User: What chemical problem does this site on the DUF3775 domain-containing protein from Tateyamaria pose for an antibody Fv?

Target: MELEIERAVVAQVVLMGRELERAEAELRGLIDRLDTDEQAELIAIMWVGRGAFEPDDWNEALHTAESEATTPCADYLLGTPHFTDHLEAGMEALGLPLGDDEDALLR

Starting design: VH: QVQLQQSGAEVKKPGSSVKVSCKASGGTLSYYVTSWVRQAPGQGLEWMGGINTFLGETNYAQKFQGRVTITADESTSTAYMELSSLRSEDTAVYYCAQGGPMAFYFDYWGKGTLVTVSS VL: SYVLTQPPSASGTPGQRVAISCSGSNSNKRSLLAHWYQQLPGAAPKLLIYSNNQRPSGVPDRFSGSNSGTSASLAISRLQSEDEADYYCAAWDRDLVTWVFGGGTKVTVL

Predicted complex (target, then binder):
Amino acid sequence: MELEIERAVVAQVVLMGRELERAEAELRGLIDRLDTDEQAELIAIMWVGRGAFEPDDWNEALHTAESEATTPCADYLLGTPHFTDHLEAGMEALGLPLGDDEDALLR
Amino acid sequence: QVQLQQSGAEVKKPGSSVKVSCKASGGTLSYYVTSWVRQAPGQGLEWMGGINTFLGETNYAQKFQGRVTITADESTSTAYMELSSLRSEDTAVYYCAQGGPMAFYFDYWGKGTLVTVSS
Amino acid sequence: SYVLTQPPSASGTPGQRVAISCSGSNSNKRSLLAHWYQQLPGAAPKLLIYSNNQRPSGVPDRFSGSNSGTSASLAISRLQSEDEADYYCAAWDRDLVTWVFGGGTKVTVL
């Protein structure tokens, strides 16, 4: 499975999202600079991770994220409780676990 | 375009319950968050709770936890709010309001349902 | 607990600019993401501004919004008699998983 968004970028979103009291403005800037395809992928990954879609229904999740995008991506993600855990779980369910990417960023 | 049709006005006695309906047309509840917001006479807006049928989640404001139940019937595109153990201070207009599955705001509002609680 | 504070009233004459503040208290010190609703006399609320400064289709450009840290502001330029209404700010508190409304501001056109 291949994503338009880089795994390292998803990992960065997760790690910054766990430090919002310090990193919110920088995280919003990161998300806002992603293209619309990458933003839709972030939302779809989160929906898979929270169980709204099965991993096999990825194309439906992605299409829904693209067609229902009425709120800016950063506002939606940062307003969703536990969004970082959902992103991690979604990447794992898609066969793209973030452990190494996160370890690389923590150095 | 979503339109929200609410059930009619009700007069209730203290201690009873009320169940207000909100029927959506032009969309399905599977793609919308339905919230319930009340307004007592001369007062401001107060969120009671909401149901996200897209994500399968229901949330209640702490003030109403234990007295309010919000449900949806997707086959009829109808959401319901039931408030139990009614008191006179529950006299208010009860609005349903909807946003899209990703919206953190209320795009569409019903016209409101007046519930009067009096002995 | 998250609280949104608005002045109870504001007024102006036709053609003036009126601004309404919405001050948030948040123990986590997060930026306020405010939405604004207009309620005309006898009517249901209507979305006026979302996500601090976004204007839905059909809302005149004389309505604008802004934020600074934990505060937001709604501005009405070129005030008109039909703008006489109650205005509410609202925000999502993700920690308490609840919507919070401000107390509302009654705008009077003199």

Expert: Its helices and loops mix greasy side chains, such as Trp47, Tyr76 and Leu78, with charged ones, such as Glu24, Arg50 and Glu68. A binder must cover the former without stranding the latter. All structures and binding effects here are computed, not measured. Numbering is sequential along each chain.

User: Does VH Met102Leu strengthen the hold on the target?

Expert: No, predicted binding gets weaker. Met102, in CDR-H3, nestles among the target's Ile43, Trp47, Glu68, Ala69 and Tyr76, and its backbone hydrogen-bonds to Thr71. The mutant has no reliable pose, but branched leucine may fit less well than flexible methionine.

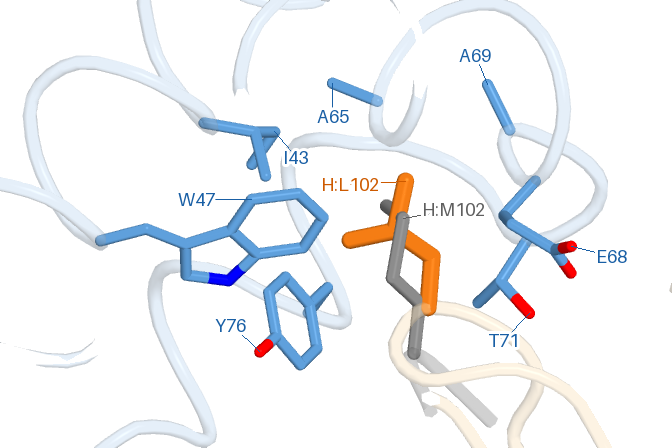
VH Met102Leu (old side chain gray, new orange) near target Ile43, Trp47 and Tyr76 (blue). Here and below, any dashes link polar atoms that lie close in one sampled model; only those that persist from model to model count as bonds in the text.

User: Is VH Met102Leu with VL Arg30Tyr/Arg94Gly an improvement?

Expert: No, a predicted step backward, again with an uncertain pose. Besides losing methionine, it removes VL Arg94, which lies against target Leu78 and Gly79 and hydrogen-bonds to the Leu78 backbone. VL Arg30 only grazes Glu24 to begin with.

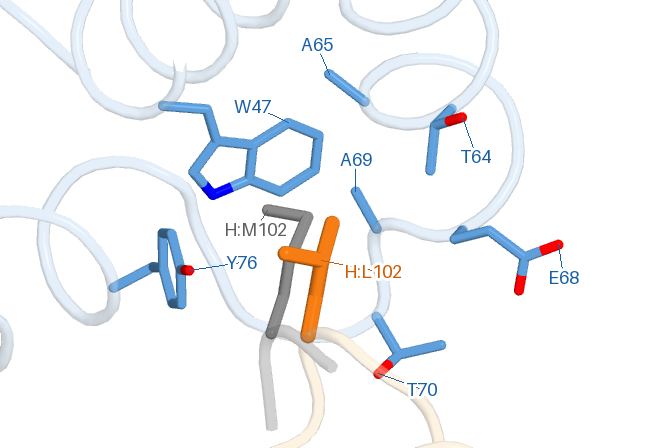
VH Met102Leu near target Trp47, Glu68 and Tyr76.

User: Does VH Tyr31Lys/Phe54Val/Met102Phe make a better or worse binder?

Expert: A worse one in the model, with no dependable pose. Tyr31 merely brushes target Glu68, but Phe54, in CDR-H2, rests on Trp47, Phe53 and Thr64. Shrinking it while putting a rigid ring at 102 may disturb two contacts with Trp47 at once.

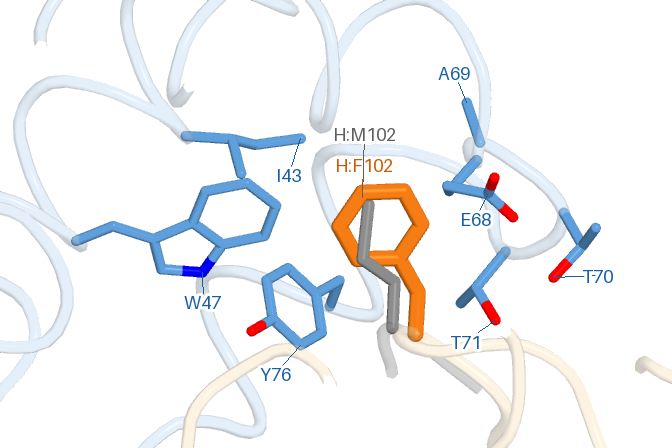
VH Met102Phe near target Ile43, Trp47 and Tyr76.

User: Does VH Pro101Ser with VL Tyr50Asp tighten binding?

Expert: No, it is expected to weaken. Pro101 sits against target Glu68, while framework Tyr50 scarcely reaches Thr70. The new pose is unresolved; serine might loosen CDR-H3, or aspartate might suit this acidic surface poorly.

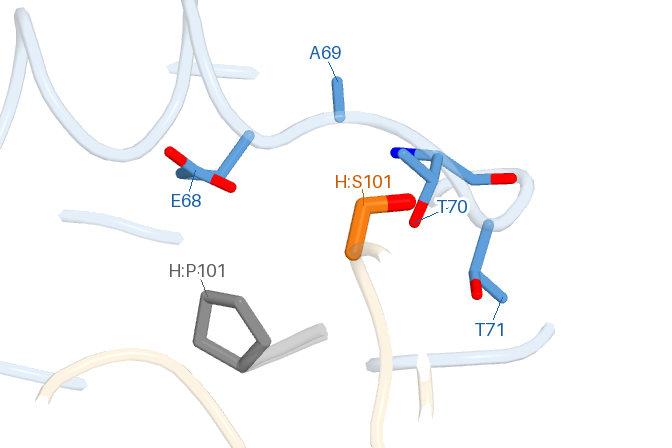
VH Pro101Ser, laid onto the starting pose, near target Glu68 and Thr70.

User: Is VL Arg30Leu an improvement?

Expert: Yes, a predicted improvement, and it becomes the working design. Where arginine skims target Glu24, this CDR-L1 leucine packs against Leu20, Glu24 and Leu78. Neighboring VL Ser31 also gains hydrogen bonds to Glu24. Covering the greasy patch seems worth more than a loosely placed positive charge.

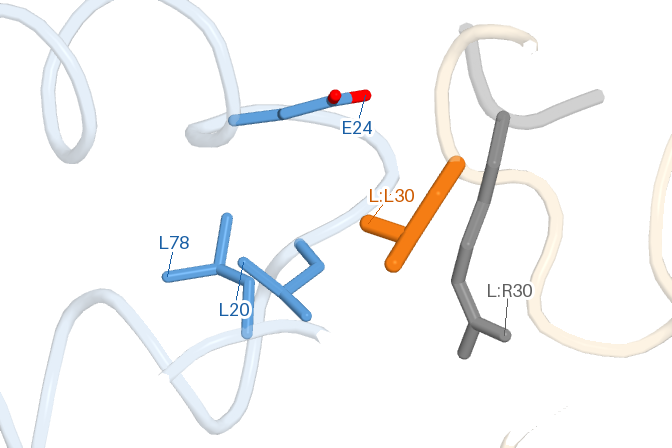
VL Arg30Leu near target Leu20, Glu24 and Leu78.

User: Better or worse with VH Leu55Phe and VL Leu30Arg/Ser31Glu?

Expert: Worse, by prediction. Phe55 extends leucine's contact with target Arg50 to Trp47 and Ala52. However, Arg30 gives up the leucine's packing, and Glu31 trades hydrogen bonds to Glu24 for a like charge beside it. The VL changes probably outweigh any VH gain.

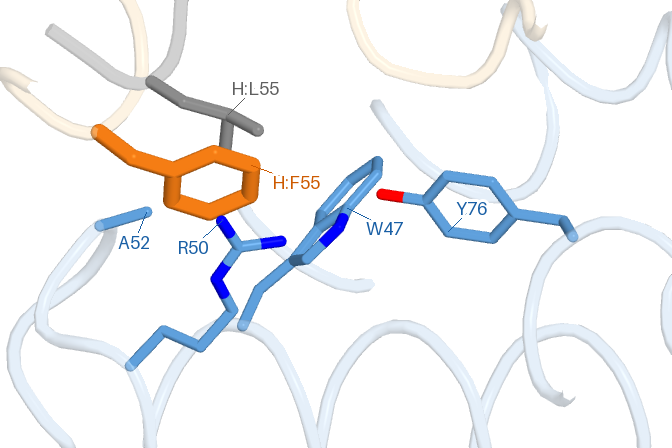
VH Leu55Phe near target Trp47, Arg50 and Ala52.

User: Does VH Glu57Thr/Pro101Arg/Phe104Tyr with VL Leu30Ile strengthen binding?

Expert: No, modelled binding gets much weaker, and no trustworthy pose emerges. Threonine cannot keep Glu57's salt bridge to target Arg50, and tyrosine adds a hydroxyl where Phe104 meets Asp75, Tyr76 and Gly79. With Pro101 and Leu30 also changed, no one replacement can be blamed.

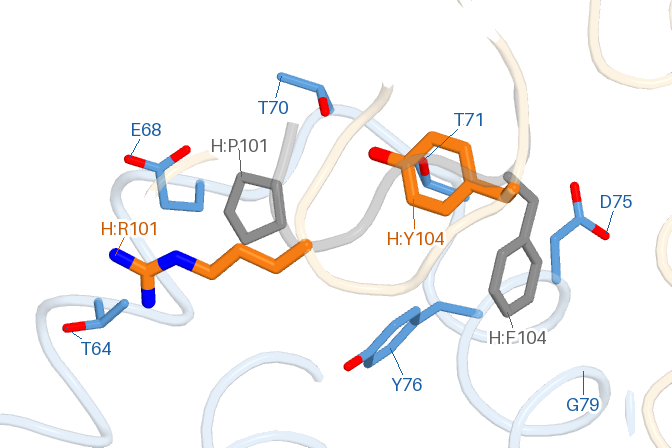
VH Phe104Tyr/Pro101Arg, laid onto the working design's pose, near target Glu68, Asp75 and Tyr76.

User: Is VH Tyr31Arg/Leu55Phe/Pro101Val an improvement on the working design?

Expert: Yes, a computed improvement, and all three are kept. Phe55 again spans target Trp47, Arg50 and Ala52. Arg31 just reaches Thr64, where tyrosine has no steady contact, and Val101 swaps proline's packing on Glu68 for a light touch on Tyr76. The broader aromatic contact is a plausible cause, though it is not isolated.

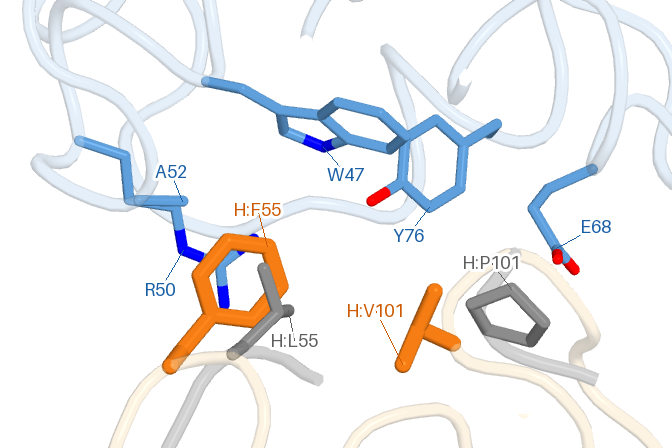
VH Leu55Phe/Pro101Val near target Trp47, Arg50 and Glu68.

User: Does VH Asn52Thr/Tyr105Phe give a better or worse binder?

Expert: A better one in the model, so both carry forward. Position 52 has no steady target contact either way, and both rings at 105 only skim Thr70 and Thr71. These contacts do not explain the gain.

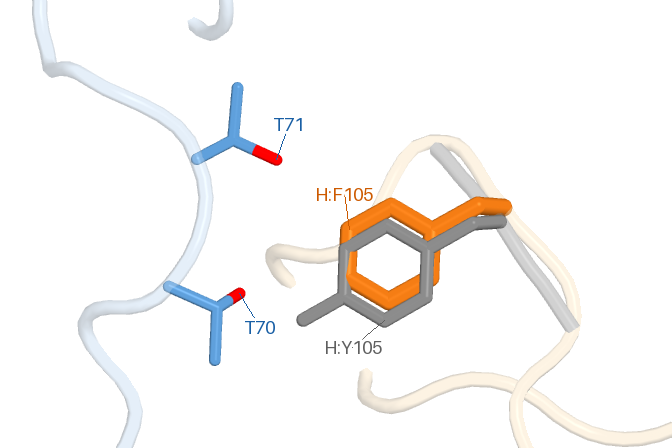
VH Tyr105Phe near target Thr70 and Thr71.

User: Does VH Arg31Gln/Phe54Val with VL Leu30Ile/Ser31Thr strengthen the hold?

Expert: No, predicted binding falls sharply. In the working design, VH Arg31 now forms a salt bridge with target Glu68, which glutamine loses. Val54 retains only a faint touch on Ala52, abandoning Trp47, Phe53 and Thr64, and Ile30 loses Leu20. Thr31 preserves the hydrogen bonds to Glu24 and VH Val101 gains contact with Glu68, apparently too little to compensate.

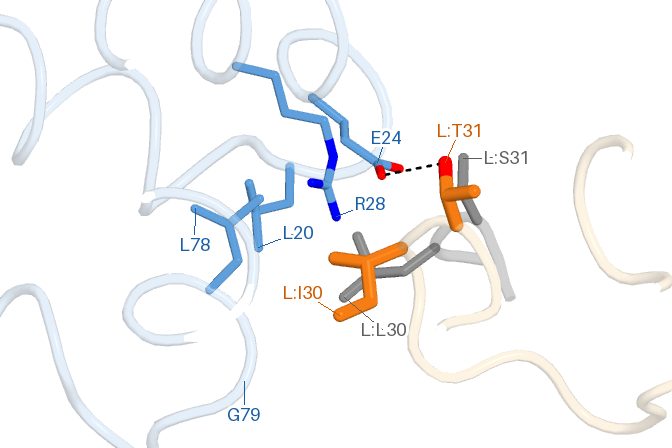
VL Leu30Ile/Ser31Thr near target Leu20 and Glu24.

User: Is VH Phe55Gln/Ala103Ser with VL Leu30His/Ser51Leu an improvement?

Expert: No, a large predicted step backward, without a credible pose. Ala103 and Ser51 hardly meet the target. The likelier cost is putting polar side chains where Phe55 covers target Trp47 and Leu30 covers Leu20.

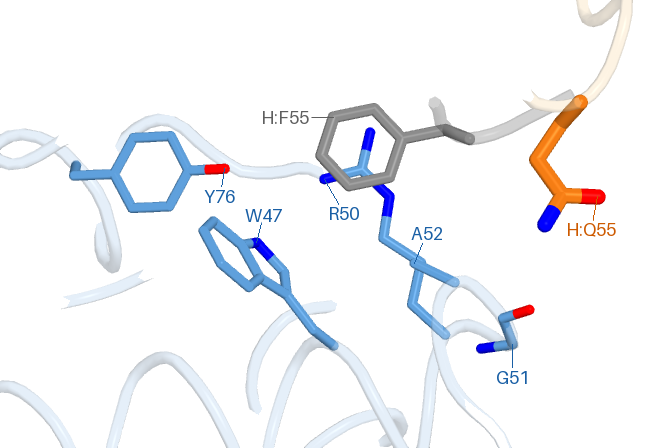
VH Phe55Gln, laid onto the working design's pose, near target Trp47, Arg50 and Ala52.

User: Better or worse with VH Ser30Lys and VL Ser31Pro/Leu96Ser/Trp99Thr?

Expert: Better, as computed, and all four join the working design. Pro31 exchanges serine's hydrogen bonds to target Glu24 for packing against Glu24 and Arg28, and VL Leu30 regains a contact with Leu78 that had lapsed. Proline may steady CDR-L1. The other three positions have no consistent target contact before or after, but could contribute indirectly.

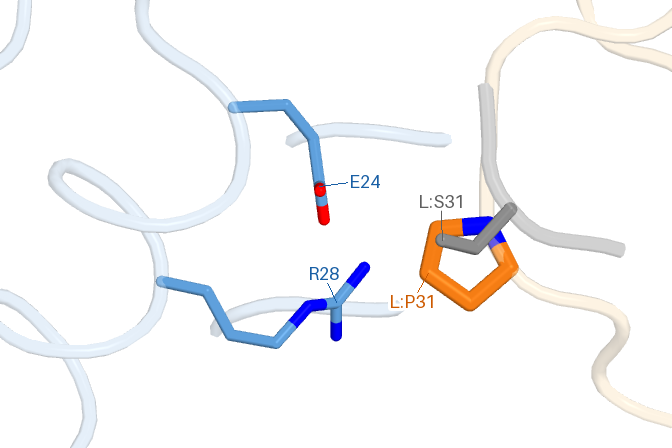
VL Ser31Pro near target Glu24 and Arg28.

User: Does VH Phe55Tyr with VL Arg94Phe strengthen binding?

Expert: No, it is expected to be far weaker, and the pose is uncertain. Phenylalanine's side chain cannot supply Arg94's hydrogen bond to the target's Leu78 backbone, and tyrosine's hydroxyl may be awkward near Trp47 and Ala52. Either could be responsible.

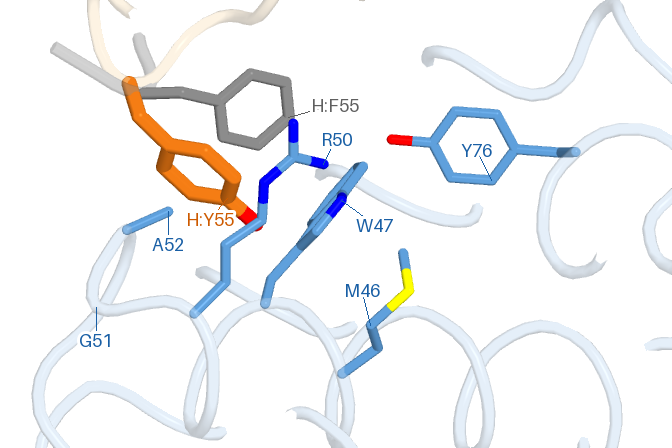
VH Phe55Tyr, laid onto the working design's pose, near target Trp47, Arg50 and Ala52.

User: Is VH Phe55Val with VL Lys29Ile/Trp92Arg/Arg94Asp an improvement?

Expert: No, a major step backward in the model. Val55 keeps only target Arg50, and Ile29 trades lysine's salt bridge with Glu21 for packing on Leu20. In CDR-L3, the hydrogen bonds from Trp92 and Arg94 to the Gly79 and Leu78 backbone vanish. VH Phe105 gains packing on Thr70, but VH Arg31, Phe54 and Phe104 each lose a contact, suggesting a widespread loosening.

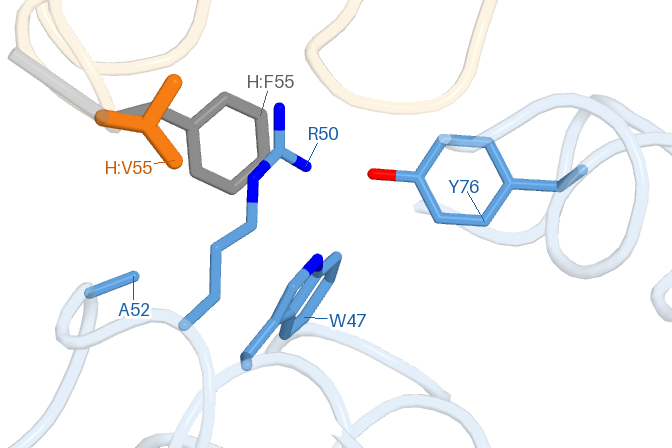
VH Phe55Val near target Trp47, Arg50 and Ala52.

User: Does VH Phe55Leu with VL Thr98Val make a better or worse binder?

Expert: A worse one, by prediction. Leu55 holds target Arg50 and Ala52 but misses Trp47. VH Met102 also loses a backbone hydrogen bond to Thr70, and VL Leu30 slips off Leu78. Position 98 makes no steady contact either way, so the lost ring is the likelier cause.

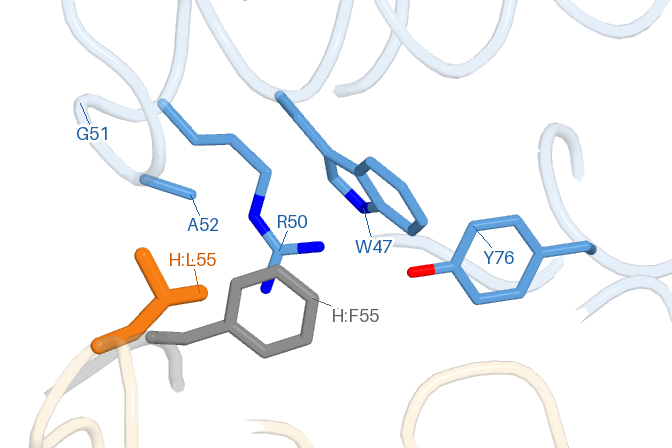
VH Phe55Leu near target Trp47, Arg50 and Ala52.

User: Which design comes out best?

Expert: The one carrying VH Ser30Lys/Tyr31Arg/Asn52Thr/Leu55Phe/Pro101Val/Tyr105Phe and VL Arg30Leu/Ser31Pro/Leu96Ser/Trp99Thr. It is predicted to bind far better than the starting design, with a confidently modelled interface.

Final design: VH: QVQLQQSGAEVKKPGSSVKVSCKASGGTLKRYVTSWVRQAPGQGLEWMGGITTFFGETNYAQKFQGRVTITADESTSTAYMELSSLRSEDTAVYYCAQGGVMAFFFDYWGKGTLVTVSS VL: SYVLTQPPSASGTPGQRVAISCSGSNSNKLPLLAHWYQQLPGAAPKLLIYSNNQRPSGVPDRFSGSNSGTSASLAISRLQSEDEADYYCAAWDRDSVTTVFGGGTKVTVL

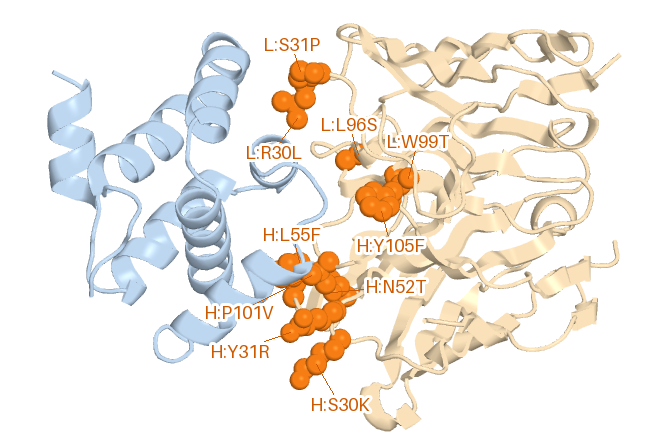
The whole final complex, with the target pale blue, the binder pale orange and side chains differing from the start as orange spheres.

User: What does this target want from a binder?

Expert: The predictions favor a hydrophobic core: phenylalanines at VH 54 and 55 and flexible methionine at VH 102 around target Trp47, with VH Phe104 against Tyr76. In VL, they favor leucine at 30 by target Leu78 and accommodate proline at 31 against Glu24 and Arg28.

Complementary charges surround that core: VH Arg31 with target Glu68, VH Glu57 with Arg50, and VL Lys29 with Glu21. VL Trp92 and Arg94 hydrogen-bond to the target's backbone at Gly79 and Leu78.

The predictions argue against smaller or more polar side chains in the core, an acid facing Glu24, and giving up those salt bridges or backbone bonds. Only VL Arg30Leu and VH Met102Leu appear as single replacements, so the other preferences are inferred from combinations.